Client: The target is an SprT-like domain-containing protein from an unclassified Haladaptatus: MGPETRDELLDAAERYARTVPIPVDFERIEWECSDRAVRRAGACLYDHRTEQVTIRLTWEAYRSFGWDEFTGTIRHELVHAWEFQRFSESGHGRRFKAKARELDAPRHCRSFADARLRLVCSSCDWEARRFRASEAVKRPAERRCGSCGSRYRVEHVESGRRWRTHAGYLVARRKLDGDW

The starting minibinder is: MKKKITAKELVEKVLEQKPGVKDLEEAEDVAEDVLAFKYPGISSEEVKEDLLEDFENNYQYLKEKYLER

Predicted structure:
């Protein structure tokens, strides 16, 4: 039976990480668990001022993947931690890919959640996914499709509500309330 | 098709489009708008997600370098 709480996940993840053959300074890594509606299973954040590395793990991704699959996310983030600690920068270039291969880590951070919102062109097949209400979501009439320049609508995926204007956004937000 | 964009260039475009961006979450929202409306030719979700991950992981550093210019 795998971790059953967020604190258990963090403890298990750190214990697992210390078994991975990668030369990081674990005493300078902070671990945190996130419940935010994000698309990625994990993140590795670096503060250049303090040289602090933080590995953020997404609770819902762990619950969706299961422990064995989720260890790949941990290995992926450890490669970033190694790059930050050693080189003060990290990306998905040749260096990252070579270390990831050594550790049998996925080269891409997995997406696990469907976007809450869609931008849909009225004329072509252009679509864009959104997790939060950016200006393009709030004020669609002030922009045009990125591909063909036509108007587009915004759709809240779960409810099917749609709008093309700021006023429409405000109505949809009010009607959905906690179901946003 | 639009040319490829790096995380550094994406941070620069975000700060040009919304200089008063308050935090990383808002910066990510603006970044997704930049990609969707100005770079619709990015076809691979894996490439886009790597770019956005690089953006998130390096945002504070790249923002600080941009503001020092």
């Amino acid at each position: 039976m795998g971790p059953e709480t967020r604190d258990e996940l963090l403890d298990a993840a750190e214990r697992y990480a210390r078994t991975v053959p990668i030369p990081v300074d674990f005493e300078r890594i902070e671990w945190e668990c996130s419940d935010r509606a994000v698309r990625r299973a994990g993140a590795c954040l670096y503060d250049h001022r303090t040289e602090q590395v933080t590995i953020r793990l997404t609770w819902e991704a762990y619950r969706s993947f299961g422990w064995d699959e989720f260890t790949g996310t941990i290995r992926h983030e450890l490669v970033h931690a190694w790059e930050f600690q050693r080189f003060s920068e990290s990306g998905h270039g040749r260096r990252f890919k070579a270390k990831a291969r050594e550790l049998d880590a996925p080269r891409h951070c997995r997406s696990f959640a469907d976007a809450r919102l869609r931008l849909v062109c009225s004329s072509c097949d252009w679509e864009a996914r959104r997790f939060r209400a950016s200006e393009a979501v709030k004020r669609p009439a002030e922009r045009r499709c990125g591909s063909c320049g036509s108007r587009y609508r915004v759709e809240h995926v779960e409810s099917g509500r749609r709008w093309r204007t700021h006023a429409g956004y405000l109505v949809a937000r009010r009607k959905l309330d906690g179901d946003w | 098709m639009k040319k490829k964009i790096t995380a550094k260039e994406l941070v620069e475009k975000v700060l040009e489009q919304k200089p008063g961006v308050k935090d990383l979450e808002e910066a990510e929202d603006v970044a997704e708008d930049v990609l969707a409306f100005k770079y619709p030719g990015i076809s691979s979700e894996e490439v886009k997600e790597d770019l956005l991950e690089d953006f998130e992981n390096n945002y504070q550093y790249l923002k600080e370098k941009y503001l020092e210019r």

Consultant: Every structure and binding change here comes from computational prediction, with nothing measured.

Client: Which direction does predicted affinity move with E53K+D54Q?

Consultant: Downward. In the starting design, our first reference, binder E53 hydrogen-bonds to target H76, H80 and H92, and D54 also bonds to H92. The candidate has no reliable placement on the target. Lysine cannot accept hydrogen bonds as glutamate does, which may matter, though either replacement could be responsible.

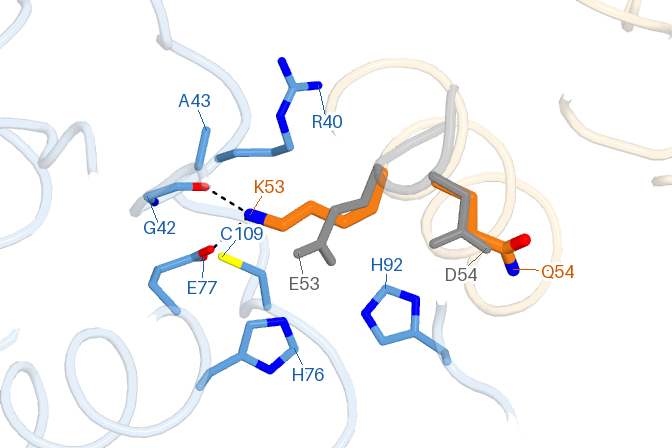
E53K+D54Q near target H76, E77 and H92, with old side chains gray, new ones orange and target residues blue. Only one of the repeated predictions is pictured each time, with dashes for its possible hydrogen bonds; a bond that most other predictions lack is treated as absent in the text.

Client: In what direction, if any, would E45V+E53L move modelled binding?

Consultant: Downward, again without a dependable pose. Binder E45 only grazes target R129, so the likelier cause is leucine at 53, which offers the target's histidines no polar partner.

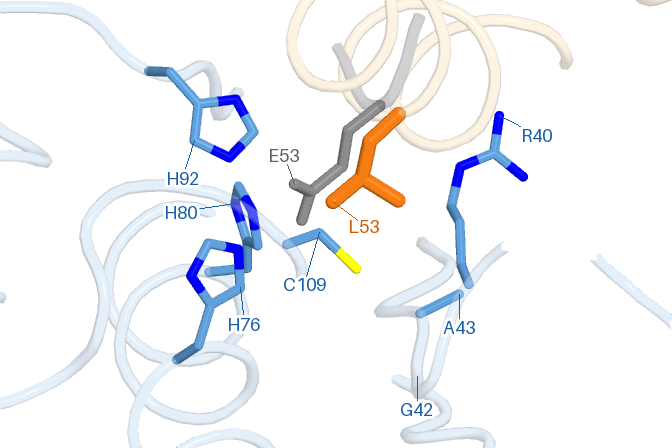
E53L beside target R40, H76, H80 and H92.

Client: Is the predicted effect of E28D+D54L enhancing, neutral or detrimental?

Consultant: Detrimental. Binder E28 forms salt bridges with target R40 and R132, while the shorter aspartate only brushes R132. Leucine at 54 still rests against target G91 but gives up the hydrogen bond to H92. Both losses plausibly contribute.

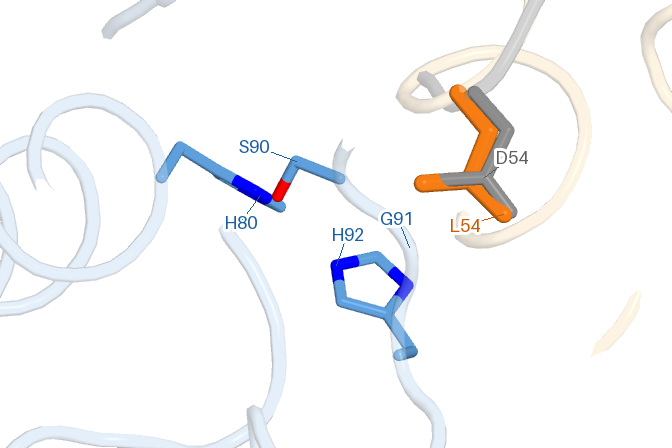
D54L near target S90, G91 and H92.

Client: Is the K13E+L24E version expected to bind better than the reference?

Consultant: Yes, and it becomes the reference. Binder position 13, in the first helix, makes no lasting contact either way. Position 24, in the second helix, goes from none to a faint touch on target R56. Those contacts explain little, though extra negative charge may suit this arginine-rich surface.

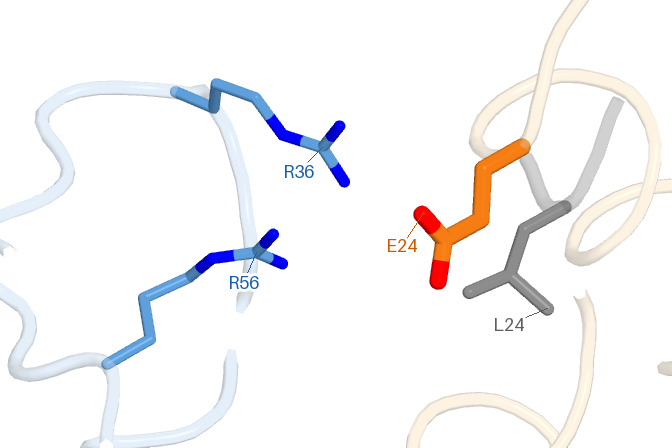
L24E with target R36 and R56.

Client: Does F37E+E49Y+D54N+E56D gain or lose predicted affinity?

Consultant: It loses a great deal, and no convincing pose remains. In the reference, binder F37 nestles among target L119, W126, A136, R143, R144 and Y152, a setting that seems ill suited to a small charged group. But salt bridges from binder E49 and E56 to target arginines are also at stake, as is D54's bond to target H92, so blame cannot be assigned.

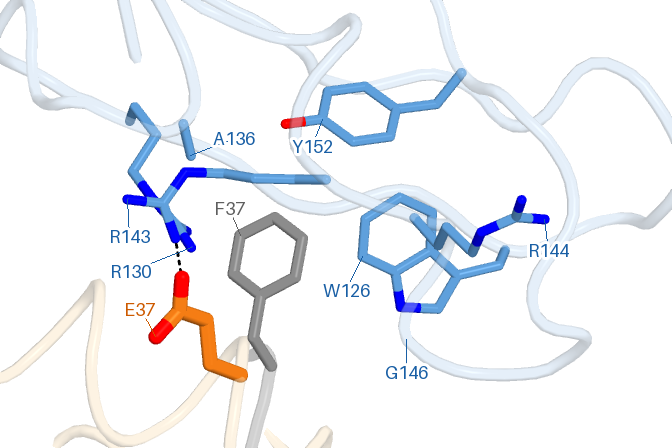
F37E among target W126, A136, R143, R144 and Y152.

Client: Which way does computed affinity go with E32S+E64V?

Consultant: It stays about level, so the reference stands. Serine at 32 keeps the backbone hydrogen bond to target R130 but drops the salt bridge to R39, and valine at 64 drops one to target R49. Binder E28 picks up R39, and N57 gains a backbone bond to target Y46, which may compensate.

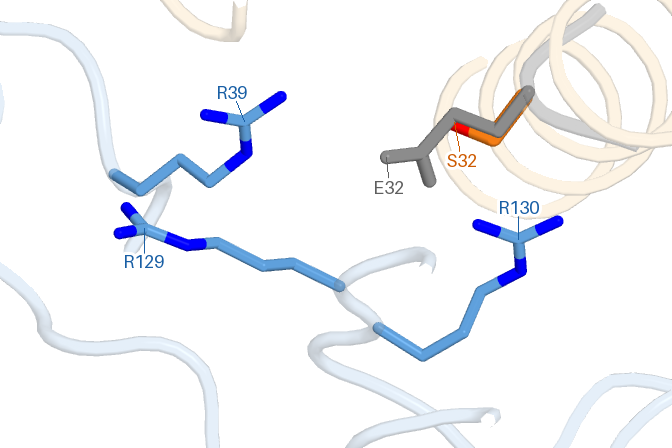
E32S beside target R39, R129 and R130.

Client: Would D54S+N57L shift predicted binding, and in what direction?

Consultant: Downward. Serine preserves the hydrogen bond from position 54 to target H92, though without the charge. Leucine at 57 lies against target C44, H80 and F84 but cannot make asparagine's bond to the C44 backbone. Binder E64 also loses its bridge to target R49. The added nonpolar contact apparently fails to repay these losses.

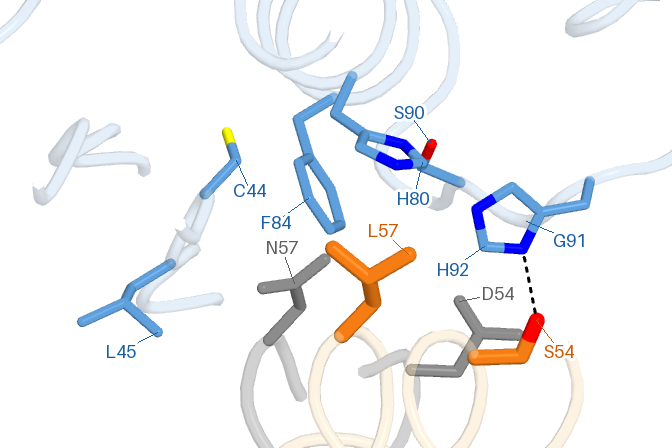
D54S+N57L near target C44, H80, F84 and H92.

Client: How would you classify E32Y+D54F in the predictions?

Consultant: Strongly detrimental, with no trustworthy pose. Aromatic rings displace the acids that engage target R39 and H92. Since serine at binder position 32 was tolerated, bulk there, or the change at 54, is a likelier culprit than the missing R39 bridge alone.

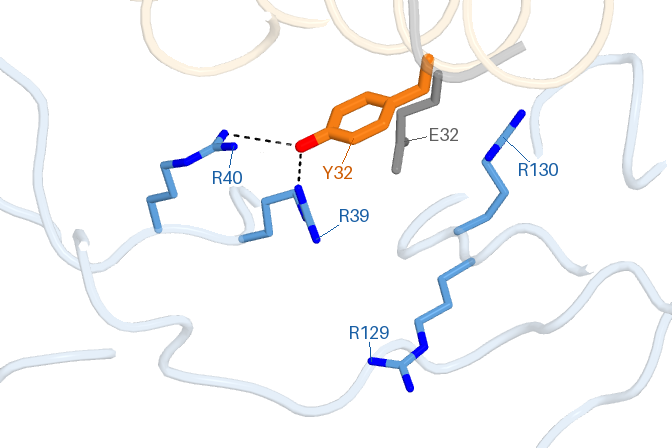
E32Y with target R39, R40 and R130.

Client: Does E28Y+D50E make a better binder than the reference, as modelled?

Consultant: No, a poorer one. Tyrosine at 28 trades salt bridges with target R40 and R132 for packing and a hydrogen bond at R40. Glutamate at 50 still touches target H92 and H108 but loses aspartate's hydrogen bond to H108, suggesting that length matters even when charge is kept.

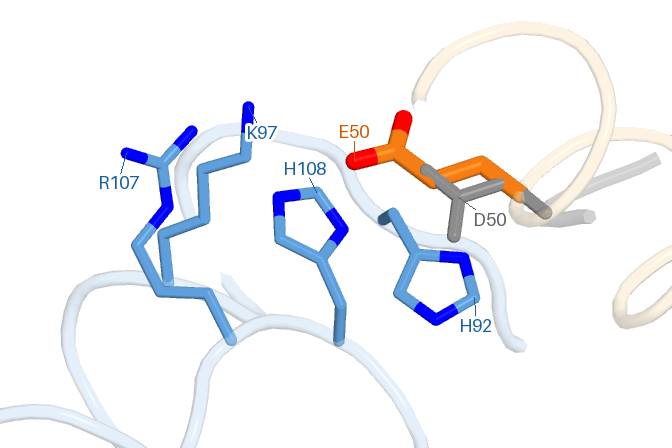
D50E beside target H92 and H108.

Client: Tell me whether E46K+E49D gains or loses computed affinity.

Consultant: Neither; it is essentially unchanged, and we keep the reference. Binder position 46 leans on target H108 as either glutamate or lysine. Aspartate at 49 retains the salt bridge to target R39 and swaps R40 for R129, so the pairing is largely preserved.

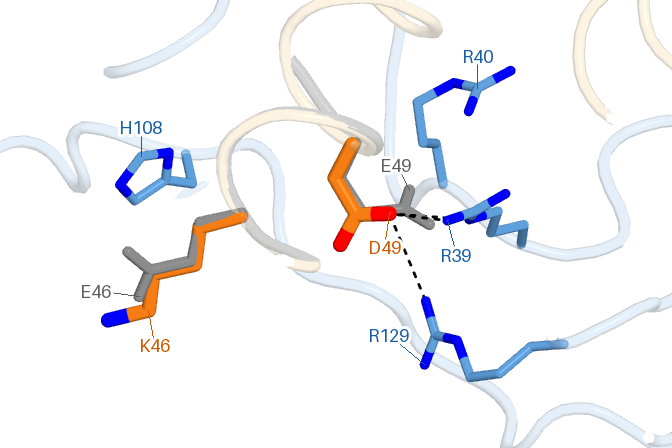
E46K+E49D with target R39, R40, H108 and R129.

Client: Where does predicted affinity move with F37Y+E56Y?

Consultant: Upward, making this the new reference. Tyrosine at 37 packs less extensively than phenylalanine but hydrogen-bonds to target Y152. At 56, glutamate's bridges to target R40 and R56 give way to a ring lying across R40, A43 and L45, with a hydrogen bond to R56. Binder D23 and E24 also gain bridges to target R36 and R56, respectively. Either tyrosine could be behind the gain.

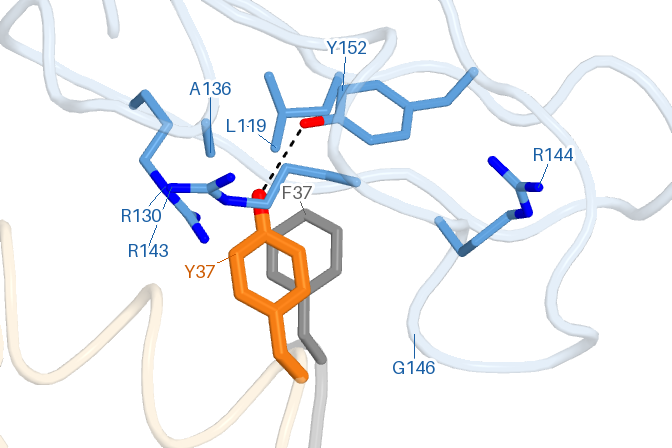
F37Y among target A136, R143 and Y152.

Client: In what direction, if any, is E46K+E68D expected to move binding?

Consultant: Sharply downward. In this reference, binder E46 forms a salt bridge with target R107. Lysine forfeits it and sits near the positive target K97, while the shorter aspartate at 68 loses its bridge to target R49. E46K was tolerated earlier, when there was no R107 bridge to lose, so its cost may depend on context, or E68D may be responsible.

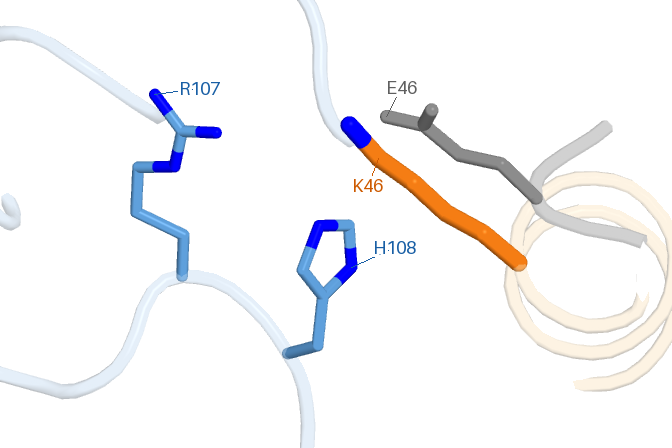
E46K near target R107 and H108.

Client: Is D29R+E53D modelled as enhancing, neutral or detrimental?

Consultant: Highly detrimental, and the binder shifts position. Binder D29 pairs with target R39 and R132, whereas arginine there faces the like charge of R36. Aspartate at 53 keeps bonds to target H80 and H92 and gains a bridge to R40, but no longer reaches H76. Charge reversal and shortening could both hurt.

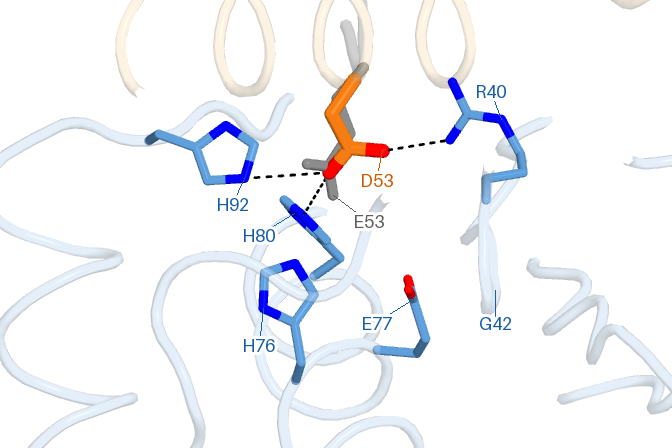
E53D with target R40, H76, H80 and H92.

Client: Is A36D+Y37F+E49R+Y61T predicted to outperform the reference?

Consultant: Yes, and all these replacements carry forward. Alanine at 36 hardly meets the target, while aspartate contacts A128 and forms a salt bridge with R130. Phenylalanine at 37 gives up the bond to target Y152 but recovers its broad packing. Arginine at 49 rests on target H108 without glutamate's hydrogen bond. Threonine at 61 keeps contact with target H48 and adds bonds to the Y46 and H48 backbone. The new polar contacts and restored packing probably help, though none is tested alone.

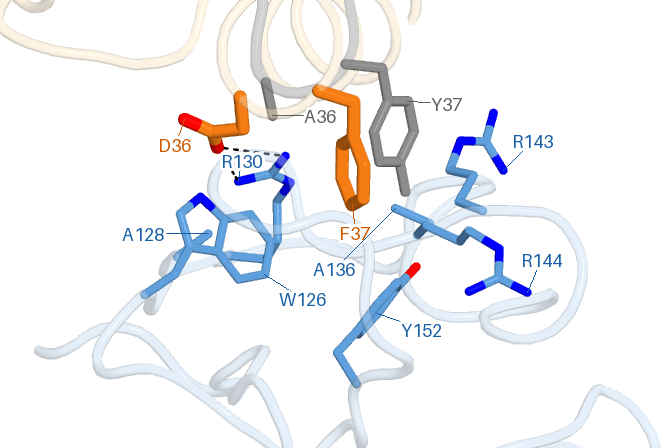
A36D+Y37F near target W126, A128, R130 and Y152.

Client: Is E32W+E46Y expected to gain or lose affinity?

Consultant: It loses heavily, and the pose moves. Binder E32 now bridges target R39 and R130, and E46 bridges R107. The rings merely lie against target R130 and H108, and binder D33 loses its own R130 bridge. Aromatic contact seems a poor substitute for these charge pairs.

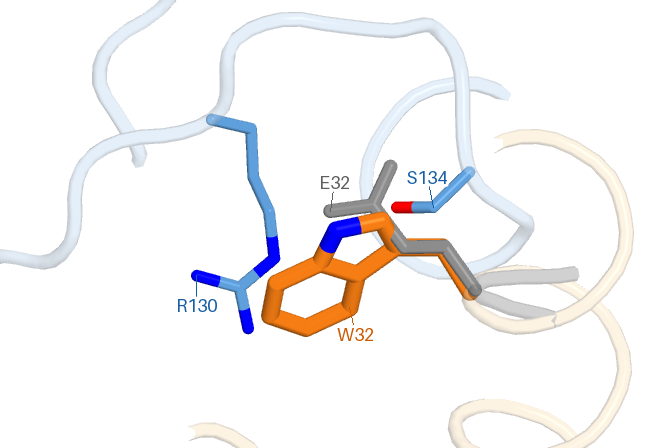
E32W near target R130 and S134, with the old binder overlaid on the new pose.

Client: Which direction does modelled affinity take with E53P+Q60H?

Consultant: Steeply downward. Binder E53's bonds to the target histidines vanish, as does Q60's contact with target D47. Neither new residue holds a contact, and the binder settles differently. Proline may also distort the third helix, since it cannot donate a backbone hydrogen bond.

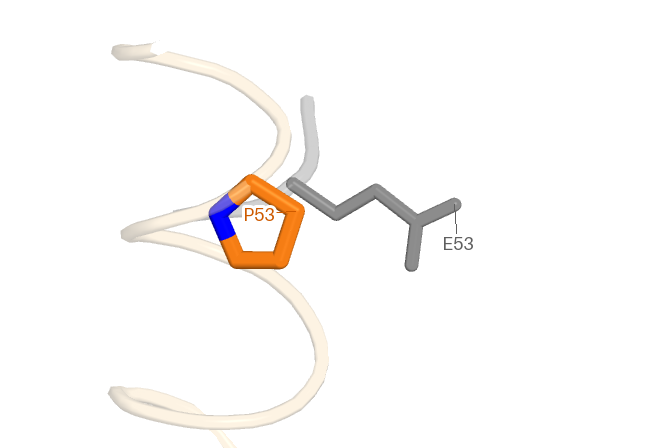
E53P, with the old binder overlaid on the new pose and no target residue near enough to draw.

Client: How, if at all, would Y56A+K65E move predicted binding?

Consultant: Far downward, with a displaced pose. Alanine keeps none of binder Y56's contacts with target R40, A43, L45 and R56. Position 65 leaves target H48 and only skims E135 and R143. Losing the ring plausibly removes an anchor, although K65E may share the blame.

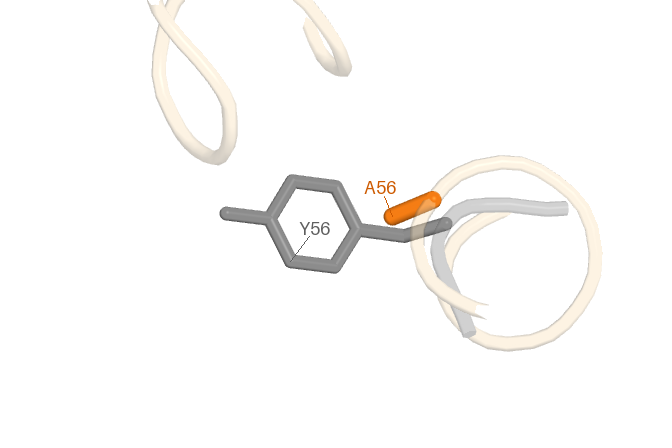
Y56A, with the old binder superimposed on the new pose and no target residue within drawing range.

Client: Would you class the computed effect of D50K+E53I as enhancing, neutral or detrimental?

Consultant: Severely detrimental. Binder D50 touches target H92 and hydrogen-bonds to H108, while lysine keeps no stable contact. Isoleucine at 53 just grazes target R40 and H92. The histidines lose acidic partners at both positions, which probably explains the drop.

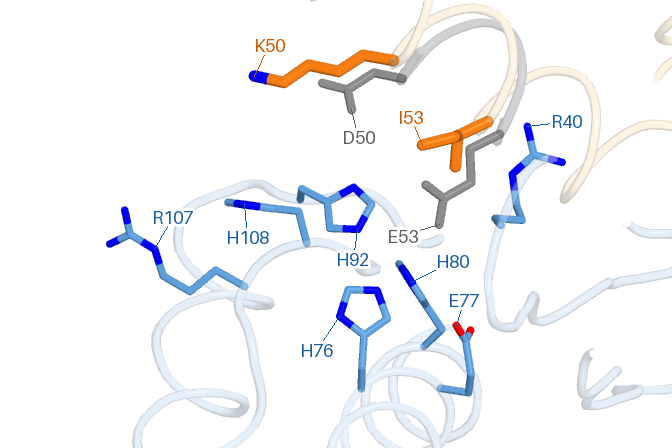
D50K+E53I near target H76, H80, H92 and H108.

Client: Which design comes out best overall?

Consultant: The one carrying K13E+L24E+A36D+E49R+E56Y+Y61T, with F37 restored. It is predicted to bind far better than the start, with a confidently modelled interface.

Its sequence is: MKKKITAKELVEEVLEQKPGVKDEEEAEDVAEDVLDFKYPGISSEEVKRDLLEDFYNNYQTLKEKYLER

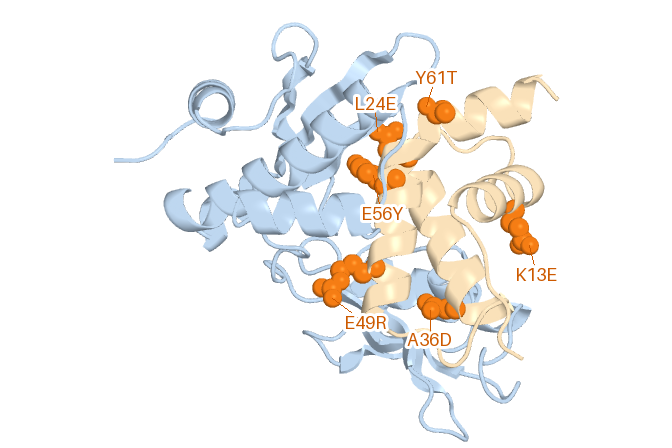
The final complex, with the target pale blue, the binder pale orange and side chains that differ from the start as orange spheres.

Client: What does this target want from a binder?

Consultant: The predictions favor an acidic second helix, with binder positions 24, 25, 28, 29, 32, 33 and 36 facing target R39, R40, R56, R130 and R132. At its end, they favor an aromatic residue at 37, with phenylalanine packing most broadly around target W126 and Y152.

On the third helix, they favor D50, E53 and D54 against the target's histidines, and E46 beside target R107. Every candidate altering 50, 53 or 54 fares worse, although each carries other replacements too. Further along, the best design has binder Y56 lying over target A43 and L45, while the small polar N57 and T61 bond to the target backbone between C44 and H48. Binder position 49 accepts either charge.

The predictions argue against bulky rings at 32, positive charge at 29, a charged residue at 37, alanine at 56, and nonpolar or basic residues at the histidine cluster. Even exchanging aspartate and glutamate deserves caution at 28, 50 and 53, where reach appears to matter alongside charge.